Side-chain requirements of a minibinder against a KilA-N domain-containing protein

The target is a KilA-N domain-containing protein from Trichomonas vaginalis.

Target sequence: MSTSENTTTAIVHEAINEEYEYIQYNKQLRLIRSVKDDMYQMQSILTACFAPENKTPNEWFELNSTHELLSEFEHVELKKMYQDRQNLPSHLKGIYVHKFLVSSIAILHVFH

Starting binder sequence: MKMTEEEREEIYRYVDTAIQLLEIFGDEVSPSFLERLIDIMEEQASEDEEEPAEAIRDKLEEVIRRLRRR

All structures and binding outcomes described here are computed predictions rather than measurements.

The first mutant, Val29 to Leu, Phe33 to Tyr and Arg36 to Lys, is predicted to be affinity-enhancing relative to the starting binder. Tyr33 keeps the ring's contacts with target Leu69, Glu72 and Phe73 and adds a hydrogen bond to target Ser104. Leu29 still meets target Phe100, while Lys36 retains the salt bridge to target Glu72 but not that to Glu68. The new hydrogen bond may help, although its effect is not isolated. All three mutations carry forward into the reference, the best design so far, on which each new mutant is built.

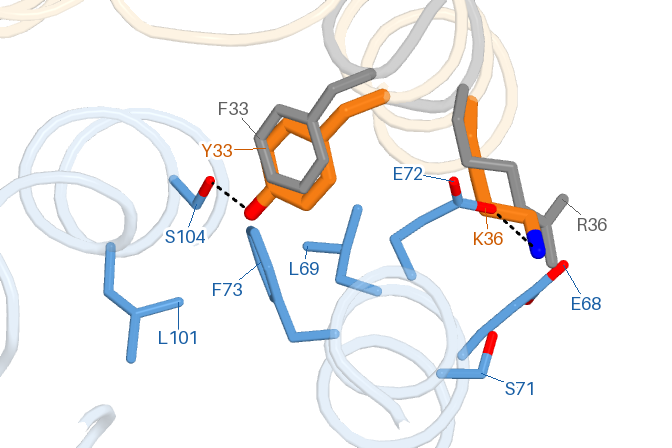
Phe33 to Tyr and Arg36 to Lys near target Glu68, Glu72 and Ser104, with old side chains gray, new ones orange and target residues blue. Each close-up shows one of several predicted models, with close polar atoms joined by dashes; the discussion ignores those that don't recur across predictions.

In the modelled complex, Ile11 to Phe, Leu29 to Gln and Lys36 to Tyr together are a strongly affinity-reducing change. Phe11 reaches target Phe111, and Gln29 and Tyr36 form hydrogen bonds to the target backbone, but the salt bridge to target Glu72 disappears. Removing a positive charge beside acidic residues may outweigh those gains.

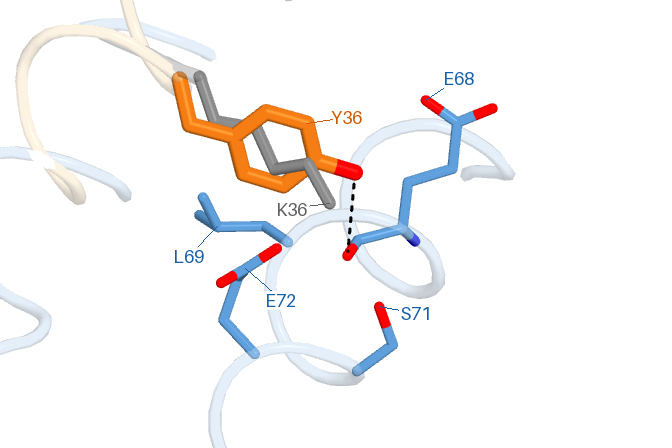
Lys36 to Tyr beside target Glu68 and Glu72.

If Ile11 to Lys is tested alone, it is expected to come out about level with the reference. Packing against target Val110 gives way to a hydrogen bond with that residue's backbone, apparently an even trade. The mutation is not adopted.

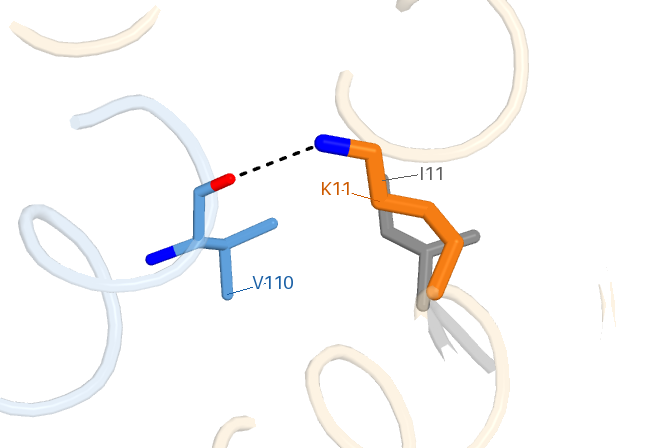
Ile11 to Lys beside target Val110.

If Arg13 to Ser, Leu22 to Arg and Ser32 to Arg are engineered in, the binder is predicted to be a far looser partner. In the reference, Arg13 lies against target Phe50, Leu22 meets target Ser103, and Ser32 only grazes target Glu72. The mutant cannot be placed reliably on the target, so no new contacts explain the loss.

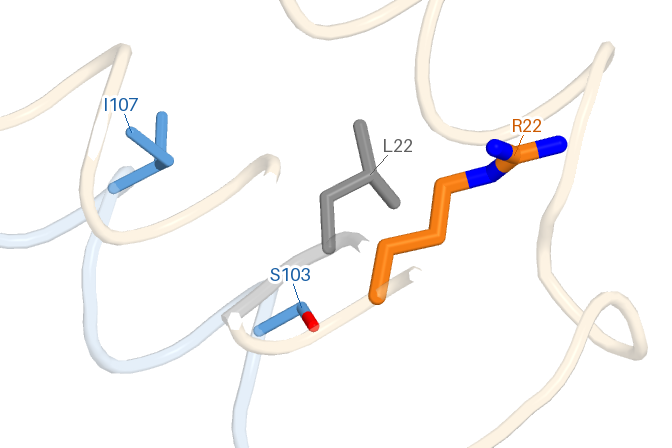
Leu22 to Arg with target Ser103 and Ile107.

Introduced together, Leu22 to Met, Met41 to Phe and Gln44 to Leu are a large setback for predicted binding. Met22 preserves the contact with target Ser103. In the binder's second helix, however, Phe41 loses target Ile107, and Leu44 gains target His112 but cannot hydrogen-bond to target Ser65. Either loss could contribute.

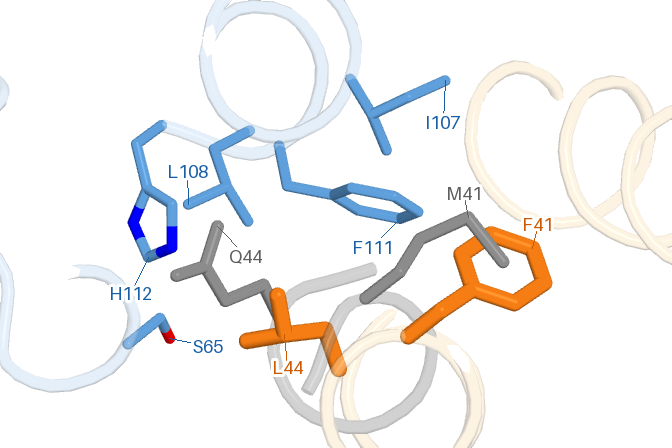
Gln44 to Leu and Met41 to Phe near target Ser65, Ile107 and Phe111.

The mutant with Ala18 to Met, Leu37 to His and Ile56 to Ala is computed to be affinity-lowering. Met18 adds a contact with target Val110, but His37 gives up target Leu69 and Ser104 while bonding to Ser103. In the third helix, Ala56 no longer reaches target Ile107, Val110 or Phe111. Poorer coverage of this hydrophobic surface is a plausible cause.

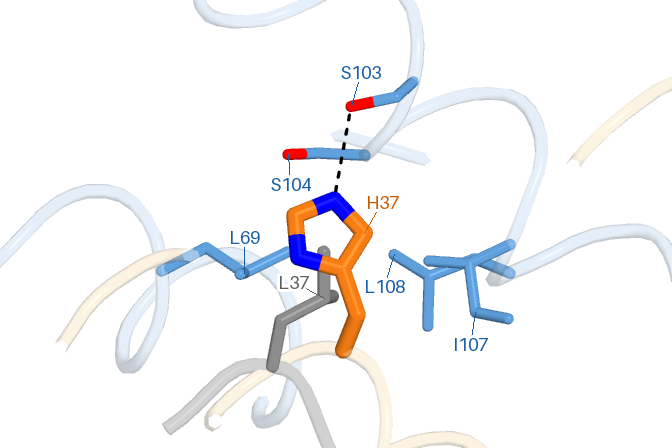
Leu37 to His among target Leu69, Ser103 and Ile107.

For the bound binder, Leu29 to Phe, Gln44 to His and Glu49 to Asp amount to a large reduction in predicted affinity. His44 keeps the hydrogen bond to target Ser65 but shifts from target Phe111 to His112. The binder's loop residues Phe29 and Asp49 stay against target Phe100 and Phe111, respectively. These modest differences do not explain so large a drop.

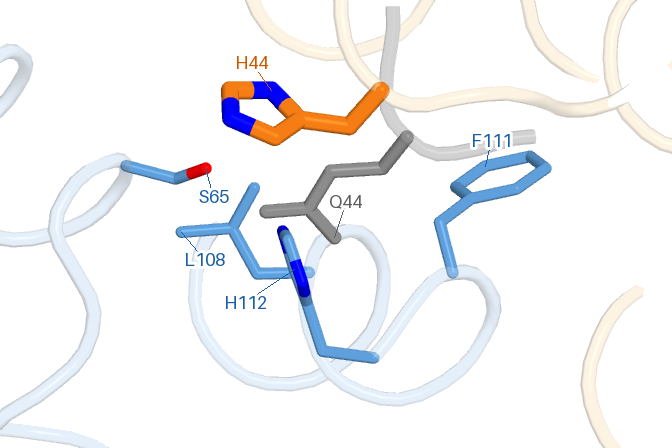
Gln44 to His near target Ser65, Phe111 and His112.

A mutant combining Gln20 to Ala, Phe25 to Leu and Gln44 to Asn is expected to fall behind the reference. Binder Phe25, in the first helix, nestles among target Leu31, Tyr40, Lys99 and Val102, whereas leucine reaches only Val102. Ala20 loses the hydrogen bond to target Asn26. Asn44 bonds to target Ser65 and His112 but leaves Phe111, and seemingly does not compensate.

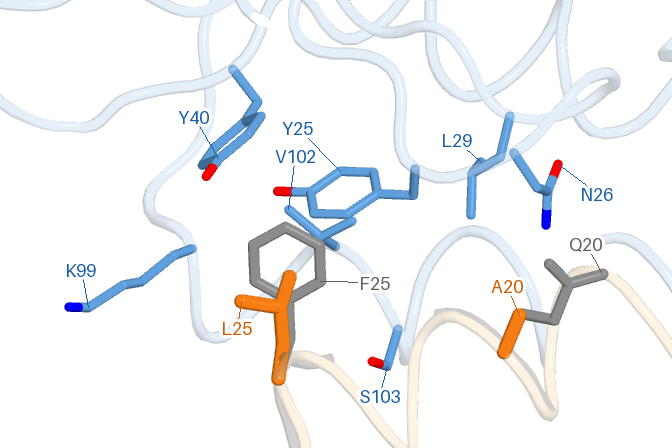
Phe25 to Leu and Gln20 to Ala near target Asn26, Tyr40 and Val102.

With Phe25 to Tyr, Tyr33 to Trp and Ile56 to Val engineered in, the target is predicted to find the binder a looser partner. The new tyrosine keeps the ring's packing and forms hydrogen bonds to the target's own Tyr25 and Tyr40. Trp33 gains target Leu101 but loses Glu72 and the bond to Ser104, and Val56 loses target Val110. These losses, or the cost of burying a hydroxyl, may outweigh the new bonds.

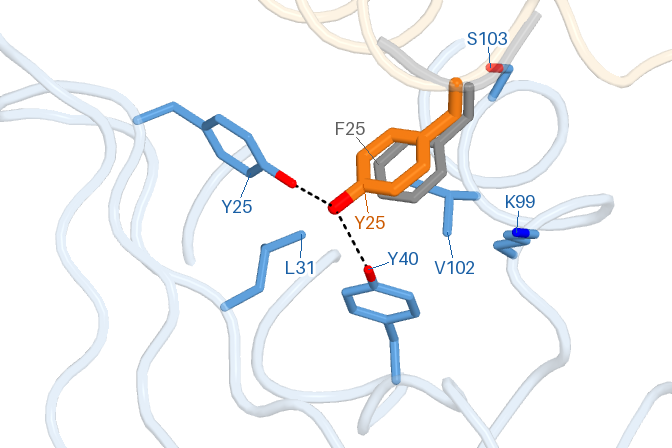
Binder Phe25 to Tyr beside target Tyr25 and Tyr40.

Introduced into the reference, Phe25 to Ile, Tyr33 to Ile and Glu49 to Arg are a severe setback for computed binding. Ile25 touches only target Val102, and Ile33 loses target Leu69 and the bond to Ser104, while Arg49 still meets target Phe111. Short, branched side chains probably cannot fill the space occupied by the two rings.

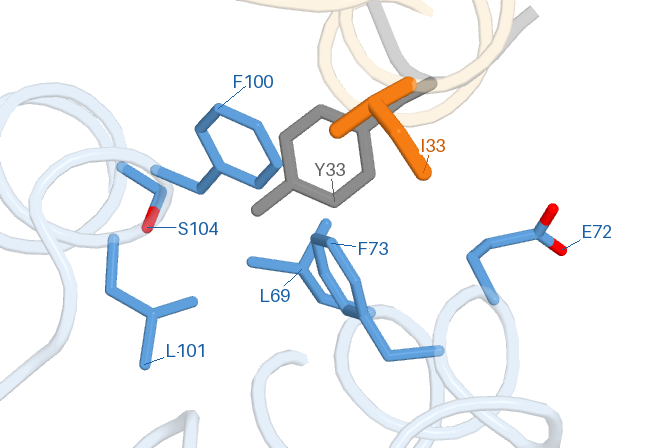
Tyr33 to Ile near target Leu69, Phe73 and Ser104.

The single mutation Tyr14 to Met is predicted to be affinity-enhancing. In the first helix, tyrosine lies against target Cys49, Phe50 and Val110, whereas methionine keeps only Val110. Elsewhere, binder Ser32, Lys36 and Leu37 gain contacts with target Glu72, Leu69 and Leu108, respectively, and binder Ile56 loses target Val110. The flexible side chain may let the helices settle more favorably. This mutant becomes the reference.

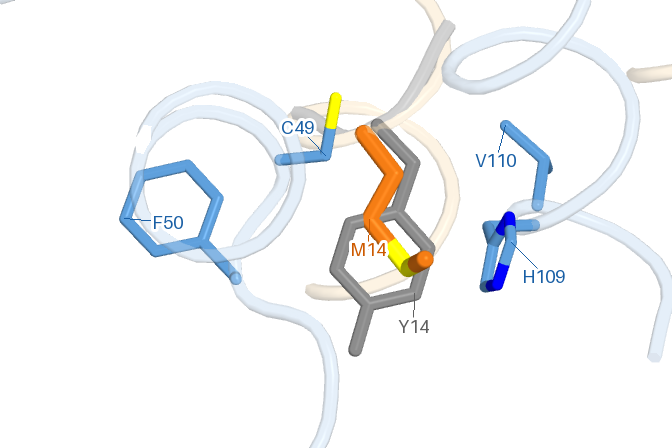
Tyr14 to Met near target Cys49, Phe50 and Val110.

In complex with the target, the mutant bearing Glu10 to Leu, Arg13 to Lys and Ala53 to Ser has much lower predicted affinity. Leu10 rests on target Phe50, which glutamate only brushes, and Lys13 keeps arginine's contact with that ring. Ser53 loses alanine's steady contact with target Phe111. A polar group may suit that spot poorly, though the contacts hardly account for the size of the loss.

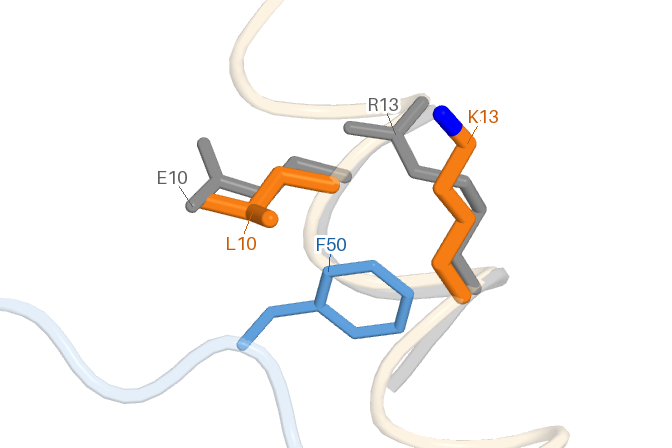
Arg13 to Lys and Glu10 to Leu beside target Phe50.

If Ile11 to Lys, Thr17 to Val and Pro52 to Met are tested together, they are expected to come out ahead of the reference. Lys11 again bonds to the backbone of target Val110. Val17 replaces a hydroxyl with a methyl group and lies against target Cys49 and Phe50 instead of Ala48 and Cys49, while Met52, like proline, meets target Phe111. Since Lys11 alone is neutral in the earlier reference, the gain plausibly involves hydrophobic fit at position 17 or 52. All three mutations are carried forward.

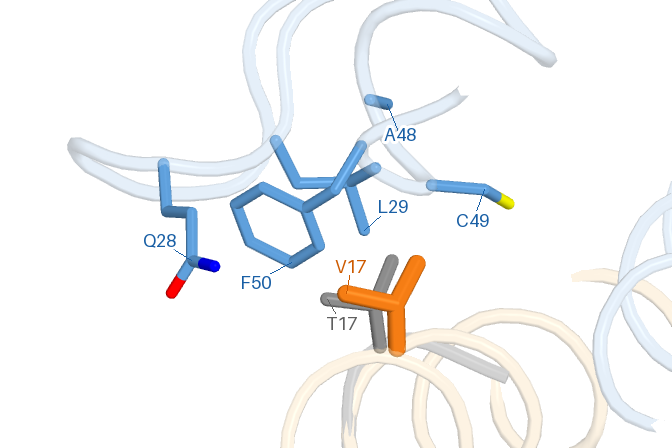
Thr17 to Val near target Ala48, Cys49 and Phe50.

Engineering in Ala18 to Ile, Tyr33 to Phe and Gln44 to Tyr is predicted to give the target a looser partner. Ile18 adds target Val110, and Tyr44 leaves target Ser65 for His112. Phe33 keeps the ring's packing but lacks the bond to target Ser104, which fits a useful role for the hydroxyl without proving it.

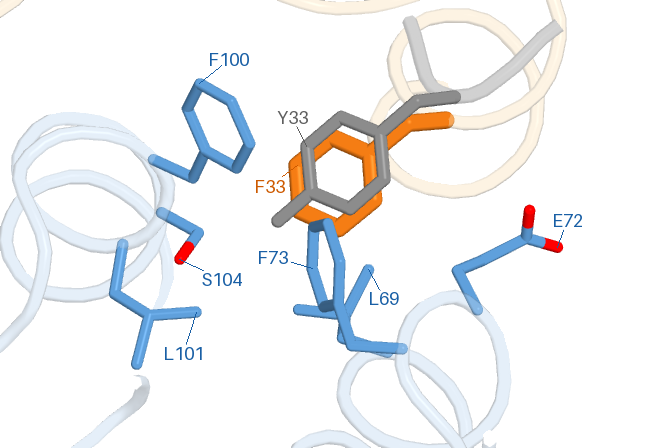
Tyr33 to Phe near target Leu69, Phe73 and Ser104.

Introduced jointly, Leu22 to His, Lys36 to Ala and Glu49 to Leu are a setback for modelled binding. Ala36 forfeits the salt bridge to target Glu72 and hydrogen bonds to target Ser71 and the Glu68 backbone. His22 loses target Ile107 and scarcely reaches Ser103, while Leu49 stays on target Phe111. Both the lost charge pairing and the thinner packing may matter.

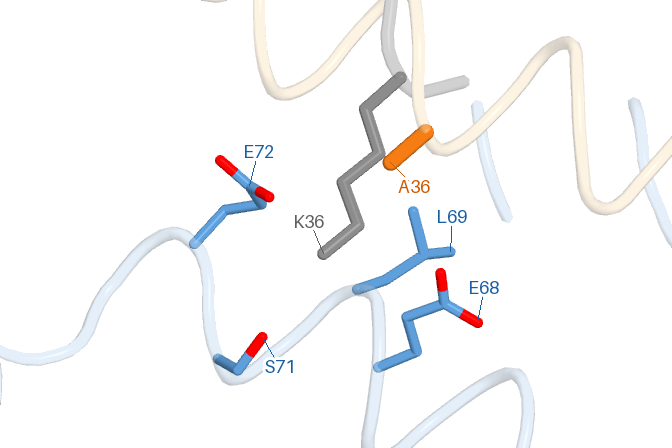
Lys36 to Ala near target Glu68, Ser71 and Glu72.

The mutant with Ala18 to Ile, Phe25 to Leu and Ile56 to Phe is computed to be strongly affinity-lowering. Leu25 again retains only target Val102. Ile18 adds target Val110 and Phe56 keeps target Ile107 and Phe111, but binder Arg13 and Val17 both lose target Phe50. An underfilled pocket and a first helix displaced by added bulk are possible causes.

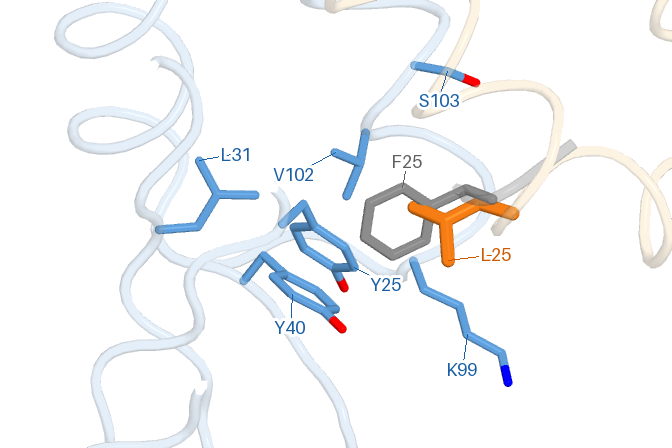
Phe25 to Leu among target Leu31, Tyr40 and Val102.

The best design overall is therefore the standing reference, which is predicted to bind far better than the starting binder. It carries Ile11 to Lys, Tyr14 to Met, Thr17 to Val, Val29 to Leu, Phe33 to Tyr, Arg36 to Lys and Pro52 to Met.

Final binder sequence: MKMTEEEREEKYRMVDVAIQLLEIFGDELSPSYLEKLIDIMEEQASEDEEEMAEAIRDKLEEVIRRLRRR

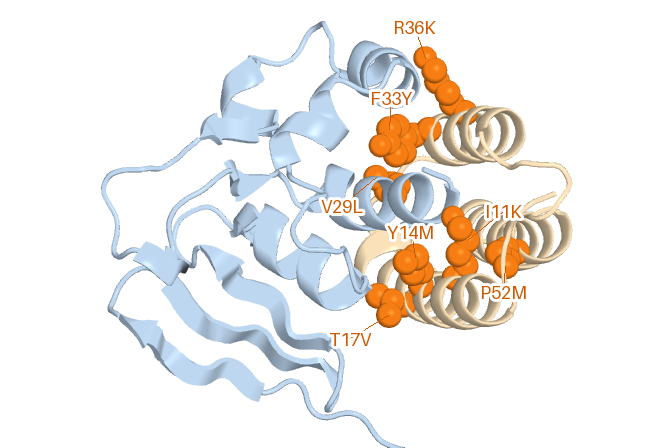
The final complex, with the target pale blue, the binder pale orange and side chains that differ from the start as orange spheres.

The predictions favor a largely hydrophobic interface with well-placed polar groups, although most preferences are inferred from combined mutations. In the binder's first helix, they favor Phe25 in the pocket around target Leu31, Tyr40 and Val102, methionine over tyrosine at position 14, compact Val17 and Ala18, and Leu22 against target Ser103. In the second, they favor Tyr33, which combines ring packing with a bond to target Ser104, positively charged Lys36 beside target Glu72, and Gln44 near target Ser65. Nonpolar binder residues Leu37, Met41, Met52, Ala53 and Ile56 together cover target Ile107 and Phe111.

The same predictions argue against aliphatic replacements for the binder's rings at positions 25 and 33, removal of the charge at 36, polar residues at 22, 37 or 53, and extra bulk at 18. They favor preserving close packing over collecting hydrogen bonds, since several mutants that gain such bonds still have lower predicted affinity.